# Designing a minibinder for a DUF4440 domain

The target is a DUF4440 domain-containing protein from an unclassified Sphingomonas, and the sequence used may be just one domain of it.

Target sequence: MKIEVGQREIIDVIERFWRAMDARDTVTASTLVASDLIVIDAFAPFHWAGANSFNRWVDSLWAFCDSNDISVGQTTLRAPSRLNIAGDHGYVVSPAIMASARGNELVSQQGMVITTLRRLDGAWRIATLVWAGR

Starting binder, 73 residues: DEPEYFDGDTVVLKMRPVSKKLQRKLLKFMEKYISKNFPDGDLSFSDFYEIFEEMEEYFKKKGIPVDFVLELV

This is the structural model for those sequences.
């Protein structure tokens, strides 16, 4: 897929977001999401929306990691399989590998990160974030 | 108890106990290797086997043997 300038902007936001999350830099990650962020992920409660959704998802993520002895994680985003921009709205489907260390095991999972974005005050922000297993 | 996994492309690599610092380096190696050599498409089992062999060789050359055993779950 050939990446145009506008497409590069939203891919950069998604990449910066996951780089921040992998470093557990939730302050930086929070600057890249919309205030009304919706998250769907593969651990309970699976859906976070409404007030303070980003921080509630992050709290649940760390609790999930603690419960499962997951000490570190690394996201590998692949070239997008879908990328659409219409005005101030973006839609990106990124194949991804979520790798983590669990005790003396490295666990790698392939799946899809589905991201919608909105351009707000001149900046693209993640509005919906979905982890979809294969 | 091991966590439940969804069907599909989950690969587990068992290794001797290593520090959290080394775990981060191993995961970072994987990310860089995959991004460079497999920029698109799904990874097969043989692709993961290649990744883990290259990782083991890389760290062995740095004096850090990691001794992997590959398992599919």
């Amino acid at each position: 897929m050939k990446i145009e300038v506008g497409q590069r902007e939203i891919i950069d936001v998604i990449e910066r977001f996951w780089r921040a999350m992998d470093a557990r830099d939730t302050v930086t990650a929070s600057t890249l999401v919309a205030s009304d962020l919706i998250v769907i992920d593969a651990f309970a409660p699976f859906h976070w929306a409404g007030a303070n959704s980003f921080n509630r998802w992050v709290d649940s993520l760390w609790a999930f990691c603690d419960s499962n002895d997951i000490s570190v994680g690394q996201t590998t985003l692949r070239a997008p399989s879908r990328l659409n921009i219409a005005g101030d709205h973006g839609y990106v489907v990124s194949p991804a590998i979520m790798a983590s260390a669990r005790g003396n095991e490295l666990v790698s999972q392939q799946g899809m990160v589905i991201t919608t974005l909105r351009r707000l005050d001149g900046a693209w922000r993640i509005a919906t974030l979905v982890w979809a297993g294969r | 108890d091991e966590p439940e996994y969804f069907d599909g492309d989950t690969v587990v690599l068992k290794m001797r106990p290593v520090s959290k610092k080394l775990q981060r380096k191993l995961l970072k190696f994987m990310e860089k290797y995959i991004s460079k050599n497999f920029p698109d498409g799904d990874l097969s089992f043989s692709d993961f086997y290649e990744i883990f062999e290259e990782m083991e060789e890389y760290f062995k050359k740095k004096g850090i043997p990691v001794d992997f055993v590959l398992e599919l779950v």

The site lies mainly on the target's strands, around S71–T76, I97–A101 and E105–Q110, with loop residues R78, G103, N104 and R134 nearby. All structures and changes in binding here are predictions, not measurements. Each design mutates the best design so far and is compared with it.

## The binder's helices

Problem: F48, in the binder's second helix, packs against target S108 and Q110. What does F48L do?

Solution: Predicted affinity falls sharply. L48 keeps no stable contact with the target, probably because leucine lacks the ring's reach and broad face.

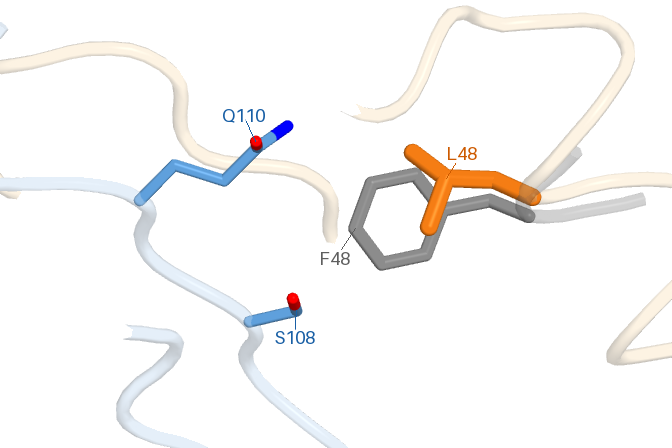
F48L beside target S108 and Q110, with the old side chain gray, the new one orange and target residues blue. Here and below, any dashes link polar atoms that lie close in one sampled model; the description keeps to bonds found in a majority of the models.

Problem: L13, in the binder's first strand, packs on target L106 and shares a backbone hydrogen bond with it. L27, in the first helix, covers target V72–Q74, A99 and S100. How does L13M/L27F fare?

Solution: It scores below the starting design. M13 keeps the hydrogen bond but loses the packing, while F27 trades target V72 and G73 for A101 and L106. Binder Q23 also loses its bond to target G103, so the ring may be displacing the helix, though either mutation could be responsible.

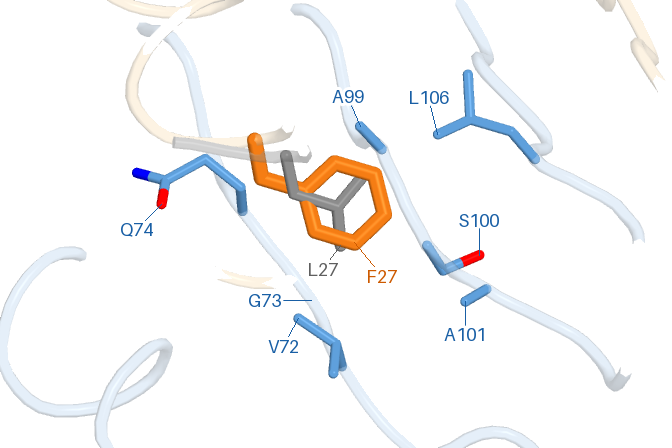
L27F with target V72–Q74, A99–A101 and L106.

Problem: Along the helix from L27, binder M30 only grazes target A99, L106 and S108. What follows from L27V/M30E?

Solution: The modelled interface improves, and both mutations are carried forward. V27 retains its patch except for target G73, and E30 hydrogen-bonds to target S108. A carboxylate plausibly suits that hydroxyl better than a loose methionine does, but neither change is tested alone.

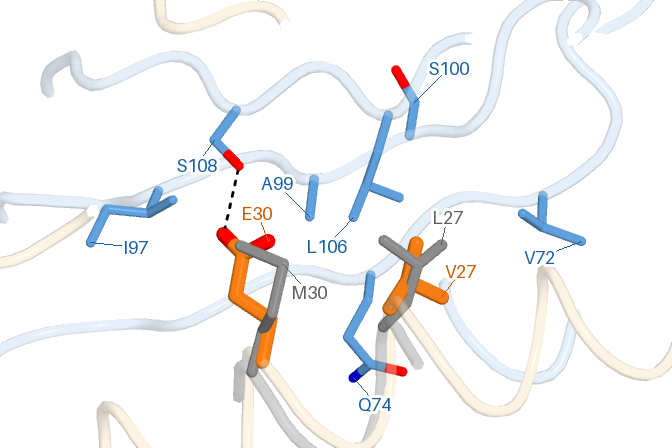
L27V/M30E with target V72, Q74, I97, A99, S100, L106 and S108.

Problem: Binder L13 and second-helix M55 both lie against target L106, and first-helix E31 against target Q74 and T76. Does L13F/E31I/M55Y help?

Solution: It is expected to hurt. Y55 still meets L106 and I31 adds target A99, but F13 keeps only its backbone bond, and binder I34 leaves target T76. As with methionine at 13, lost packing on L106 is one possible cause.

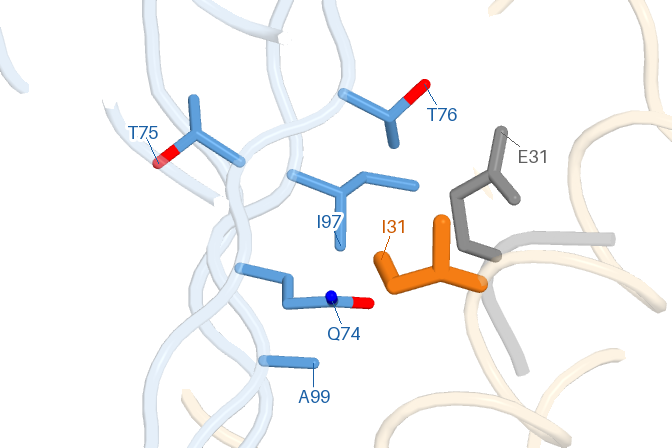
E31I with target Q74–T76, I97 and A99.

## The first strand and the loops

Problem: M15, in the binder's first strand, bonds backbone to backbone with target N104 and packs on N104 and E105. What about M15L?

Solution: The result is a predicted loss. L15 makes the same contacts, so they do not explain it.

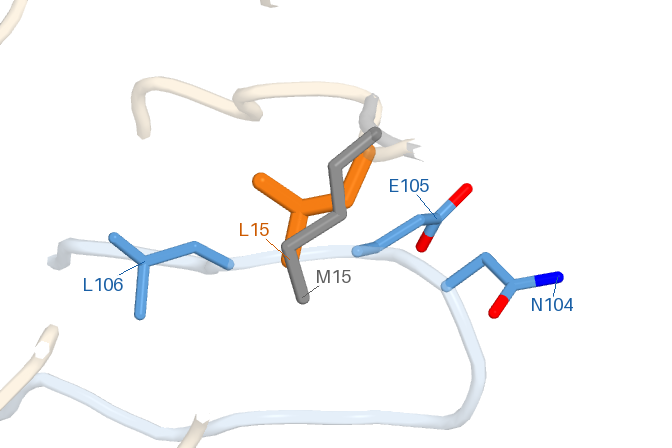
M15L with target N104, E105 and L106.

Problem: Binder K20, in the first helix, rests on target S71, while loop residue P39 brushes target R78 and A79. How does K20Q/P39W compare?

Solution: It scores far below the best design so far, and the binder cannot be placed reliably. A bulky tryptophan might disrupt the loop beside R78, but K20Q may also contribute.

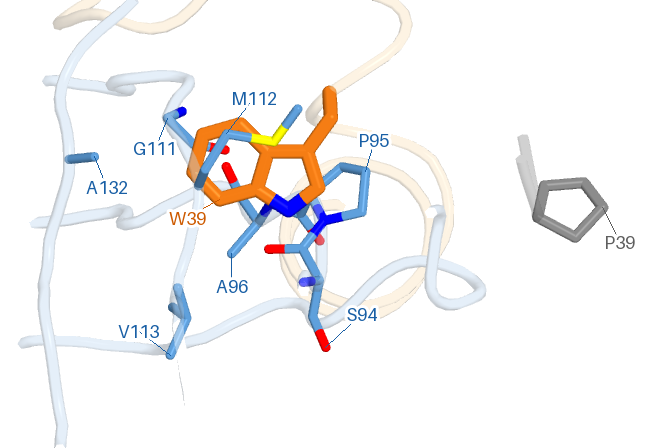
P39W, overlaid on the earlier design's pose, with target S94–A96, G111–V113 and A132.

Problem: In the binder's loops, G8 has no lasting target contact. D9 and L43 hydrogen-bond through their backbones to target Q110, and pack on target R134 and I97 respectively. What does G8Y/D9E/L43W do?

Solution: The modelled interface deteriorates severely, leaving no trustworthy pose. Losing glycine's flexibility or crowding I97 are both plausible causes that this design cannot separate.

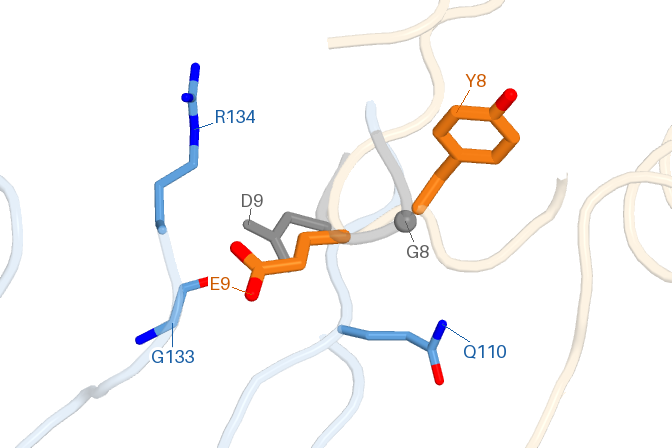
G8Y/D9E with target Q110, G133 and R134.

## The first helix and its neighbors

Problem: Along the binder's first helix, V27 covers target V72, Q74, A99 and S100, E31 meets Q74 and T76, and S35 skims T76. What comes of V27L/E31S/S35T?

Solution: Predicted affinity rises, and all three mutations are kept. L27 regains target G73, S31 hydrogen-bonds to T76 while still touching Q74, and T35 remains marginal. Leucine may fill its patch more fully and serine may suit the threonine hydroxyl, though the gain belongs to the set. Leucine's return also suggests that E30 mattered more than V27 earlier.

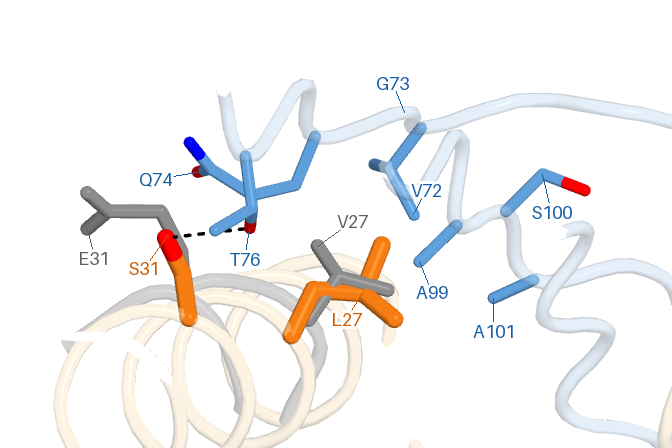
V27L/E31S with target V72–Q74, T76 and A99–A101.

Problem: Binder strand residues V11 and L13 pair through their backbones with target S108 and L106, and L13 also packs on L106. How does V11S/L13V fare?

Solution: The predicted loss is large, and the binder's position becomes uncertain. Serine favors strands less than valine does, and valine at 13 may fall short of L106. Either could weaken the pairing.

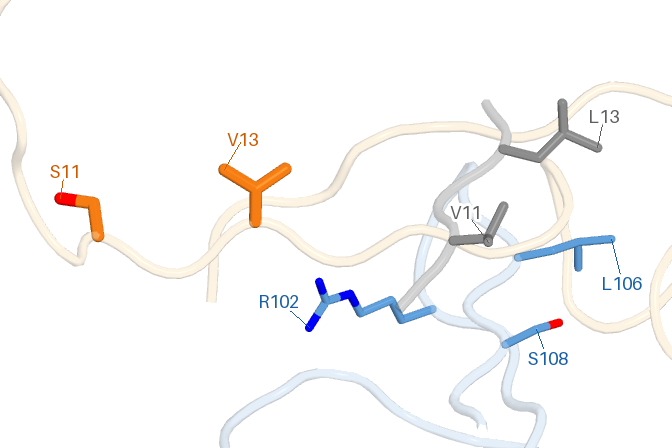
V11S/L13V, overlaid on the earlier design's pose, with target R102, L106 and S108.

Problem: Binder loop residue P39 makes only glancing contact with target R78 and A79. What does P39S do?

Solution: It scores about the same and is not kept. The S39 backbone gains a hydrogen bond to R78 as binder D40 loses one, apparently an even exchange.

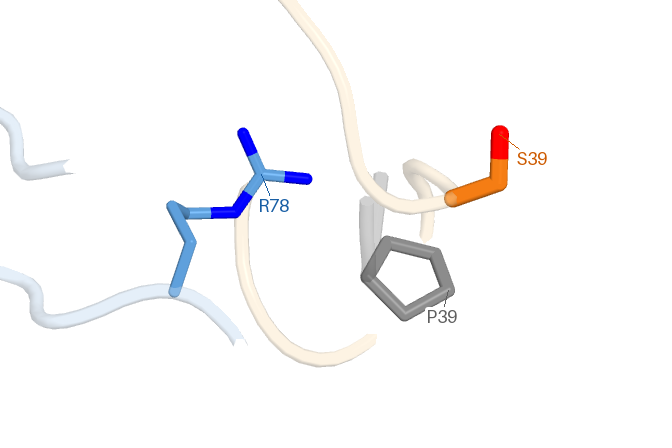
P39S beside target R78.

Problem: K28, in the binder's first helix, hardly reaches target Q74. Does K28Q matter?

Solution: Predicted affinity is essentially unchanged, so K28 stays. Q28 is equally peripheral, suggesting that the charge here matters little.

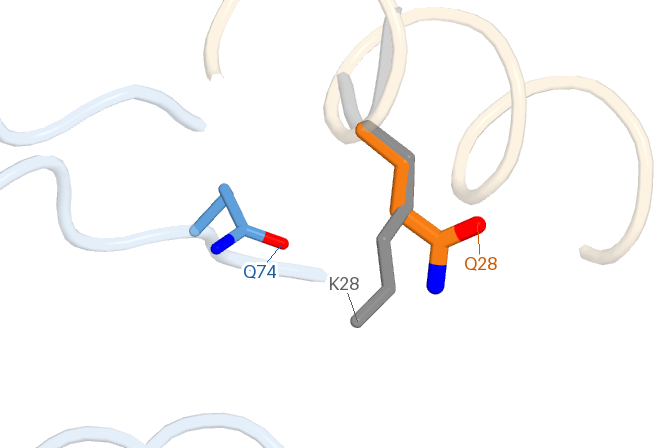
K28Q beside target Q74.

Problem: Binder M15 now packs on target N104 and L106, first-helix R24 on target V72, and second-strand F68 on L106. What follows from M15Q/R24Y/F68I?

Solution: The modelled interface deteriorates. Q15 keeps its backbone bond and L106 contact but stops packing on N104, Y24 only grazes V72, and I68 loses steady contact. Thinner packing in all these places may add up.

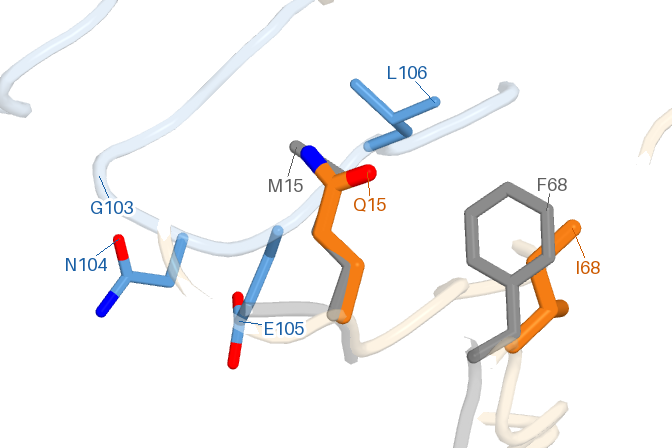
M15Q/F68I with target G103–L106.

Problem: Binder R24 leans on target V72, while E30 and S31 hydrogen-bond to target S108 and T76. How does R24Y/E30H/S31R compare?

Solution: Predicted affinity falls steeply. Y24 packs on V72, and H30 keeps the S108 bond and adds target A99. R31, however, loses the T76 hydrogen bond and presses against target R19. Repulsion between the arginines is a likely contributor, though it is not isolated.

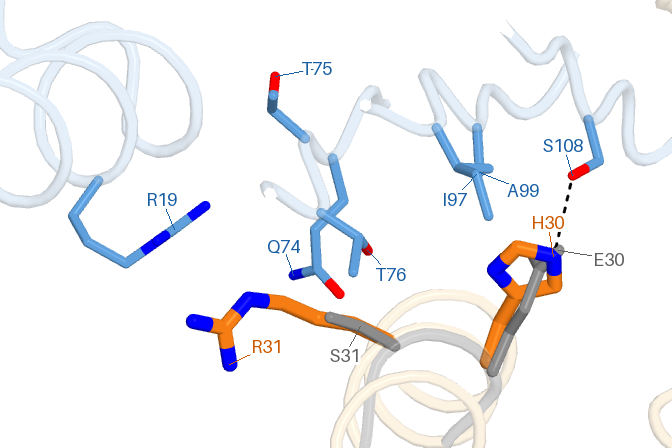
E30H/S31R with target R19, Q74–T76, I97, A99 and S108.

## The edges of the site

Problem: Q23, in the binder's first helix, packs on target A101 and hydrogen-bonds to target S71 and the G103 backbone. What does Q23K do?

Solution: It is expected to help and is carried forward. K23 keeps the A101 and G103 contacts but gives up S71, so the contacts alone do not explain the gain. Its charged amine may be a better partner for the backbone carbonyl.

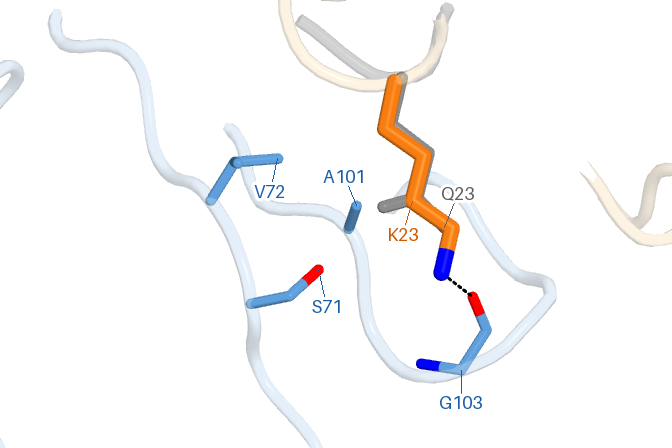
Q23K with target S71, V72, A101 and G103.

Problem: Binder strand residue V12 packs on target E105 and V107, and loop residue D42 forms a salt bridge with target R134. What about V12I/D42E?

Solution: It scores level with the best design so far, and neither mutation is adopted. Both slightly longer side chains keep their contacts, probably because their chemistry is conserved.

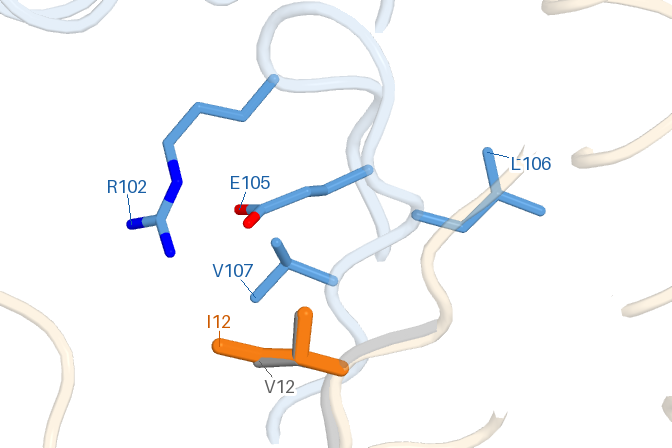
V12I with target R102 and E105–V107.

Problem: Binder M15 still bonds to the target N104 backbone and packs on N104 and L106. How does M15L fare in this newer background?

Solution: It again brings a predicted loss. L15 retains those contacts, but binder P17 leaves N104 and D42 packs less on target R134. Both tests suggest that flexible, unbranched methionine fits better, in a way its own contacts do not reveal.

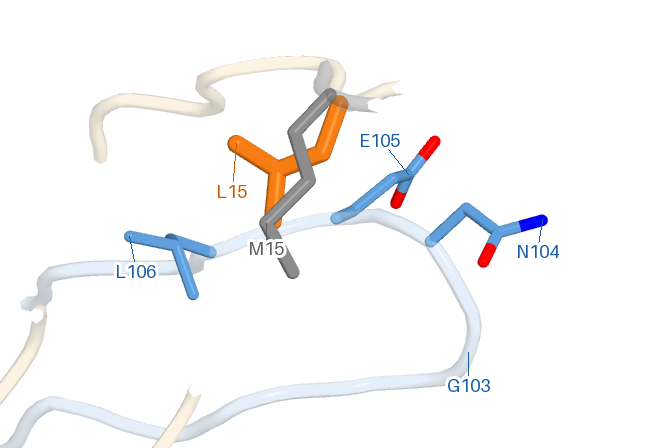
M15L with target G103–L106.

Problem: In the binder's loops, F6 makes no consistent target contact, and the F38 backbone hydrogen-bonds to target R78. What does F6I/F38M do?

Solution: It scores below the best design so far. The contacts are unchanged and offer no explanation, although the rings might support the binder's own fold.

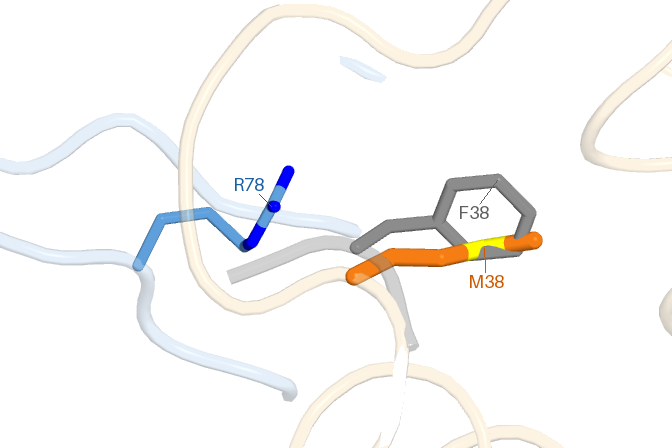
F38M beside target R78.

Problem: In the binder's first helix, K20 now packs on target V72 and L26 on target L106, while loop residue D42 pairs with target R134. What comes of K20L/L26M/D42E?

Solution: Predicted affinity falls. L20 and M26 keep their partners, but E42 loses the salt bridge and only brushes target Q110 and R134. Because E42 held that bridge alongside V12I, its loss here probably depends on the accompanying mutations.

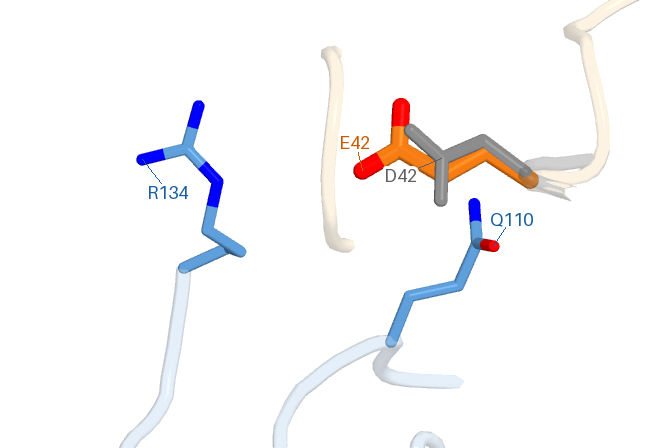
D42E with target Q110 and R134.

Problem: Binder loop residue P3 has no steady target partner, L26 packs on target L106, and L43 meets target I97 and Q110. How does P3V/L26K/L43Y compare?

Solution: It is expected to hurt greatly, and no dependable pose emerges. A charge against nonpolar L106 is one suspect. Another is the aromatic ring at 43, a feature shared with the design containing L43W.

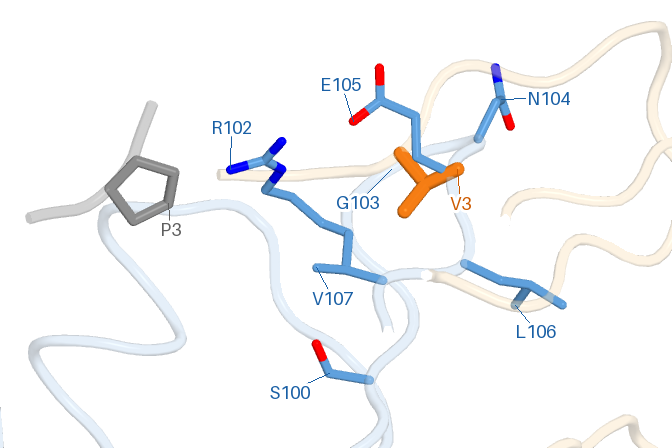
P3V, overlaid on the earlier design's pose, with target S100 and R102–V107.

## What this target wants from a binder

The best design overall carries Q23K/M30E/E31S/S35T. It scores far above the start, and its interface is predicted with confidence.

Final sequence: DEPEYFDGDTVVLKMRPVSKKLKRKLLKFESKYITKNFPDGDLSFSDFYEIFEEMEEYFKKKGIPVDFVLELV

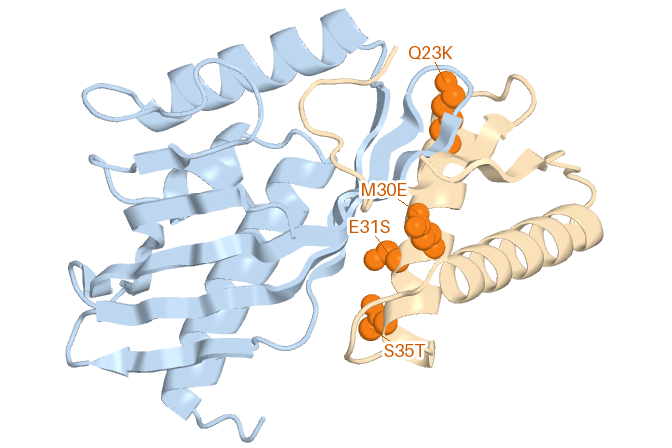
The final complex, with the target pale blue, the binder pale orange and side chains that differ from the start as orange spheres.

The predictions favor a binder strand whose backbone, at D9, V11, L13 and M15, pairs with target Q110, S108, L106 and N104. Nonpolar L13, M15, L26 and M55 gather around target L106. Methionine at 15 and the ring of F48, against target S108 and Q110, have the clearest support, since leucine alone at either position lowers predicted affinity.

On the first helix, the predictions favor aliphatic L27 over target V72–Q74 and A99, and I34 against target I97. Polar partners flank them: K23 for the target G103 backbone, E30 for target S108 and small S31 for target T76. Of these gains, only K23 is tested alone. The following loop offers backbone hydrogen bonds to target R78, acidic D42 to target R134 and L43 to target I97.

Glutamine at 28 and serine at 39 appear tolerated. On evidence from combined mutations, the predictions argue against replacing L13, putting large aromatics at 27, 39 or 43, or placing a positive charge at 26 or at 31, near target R19.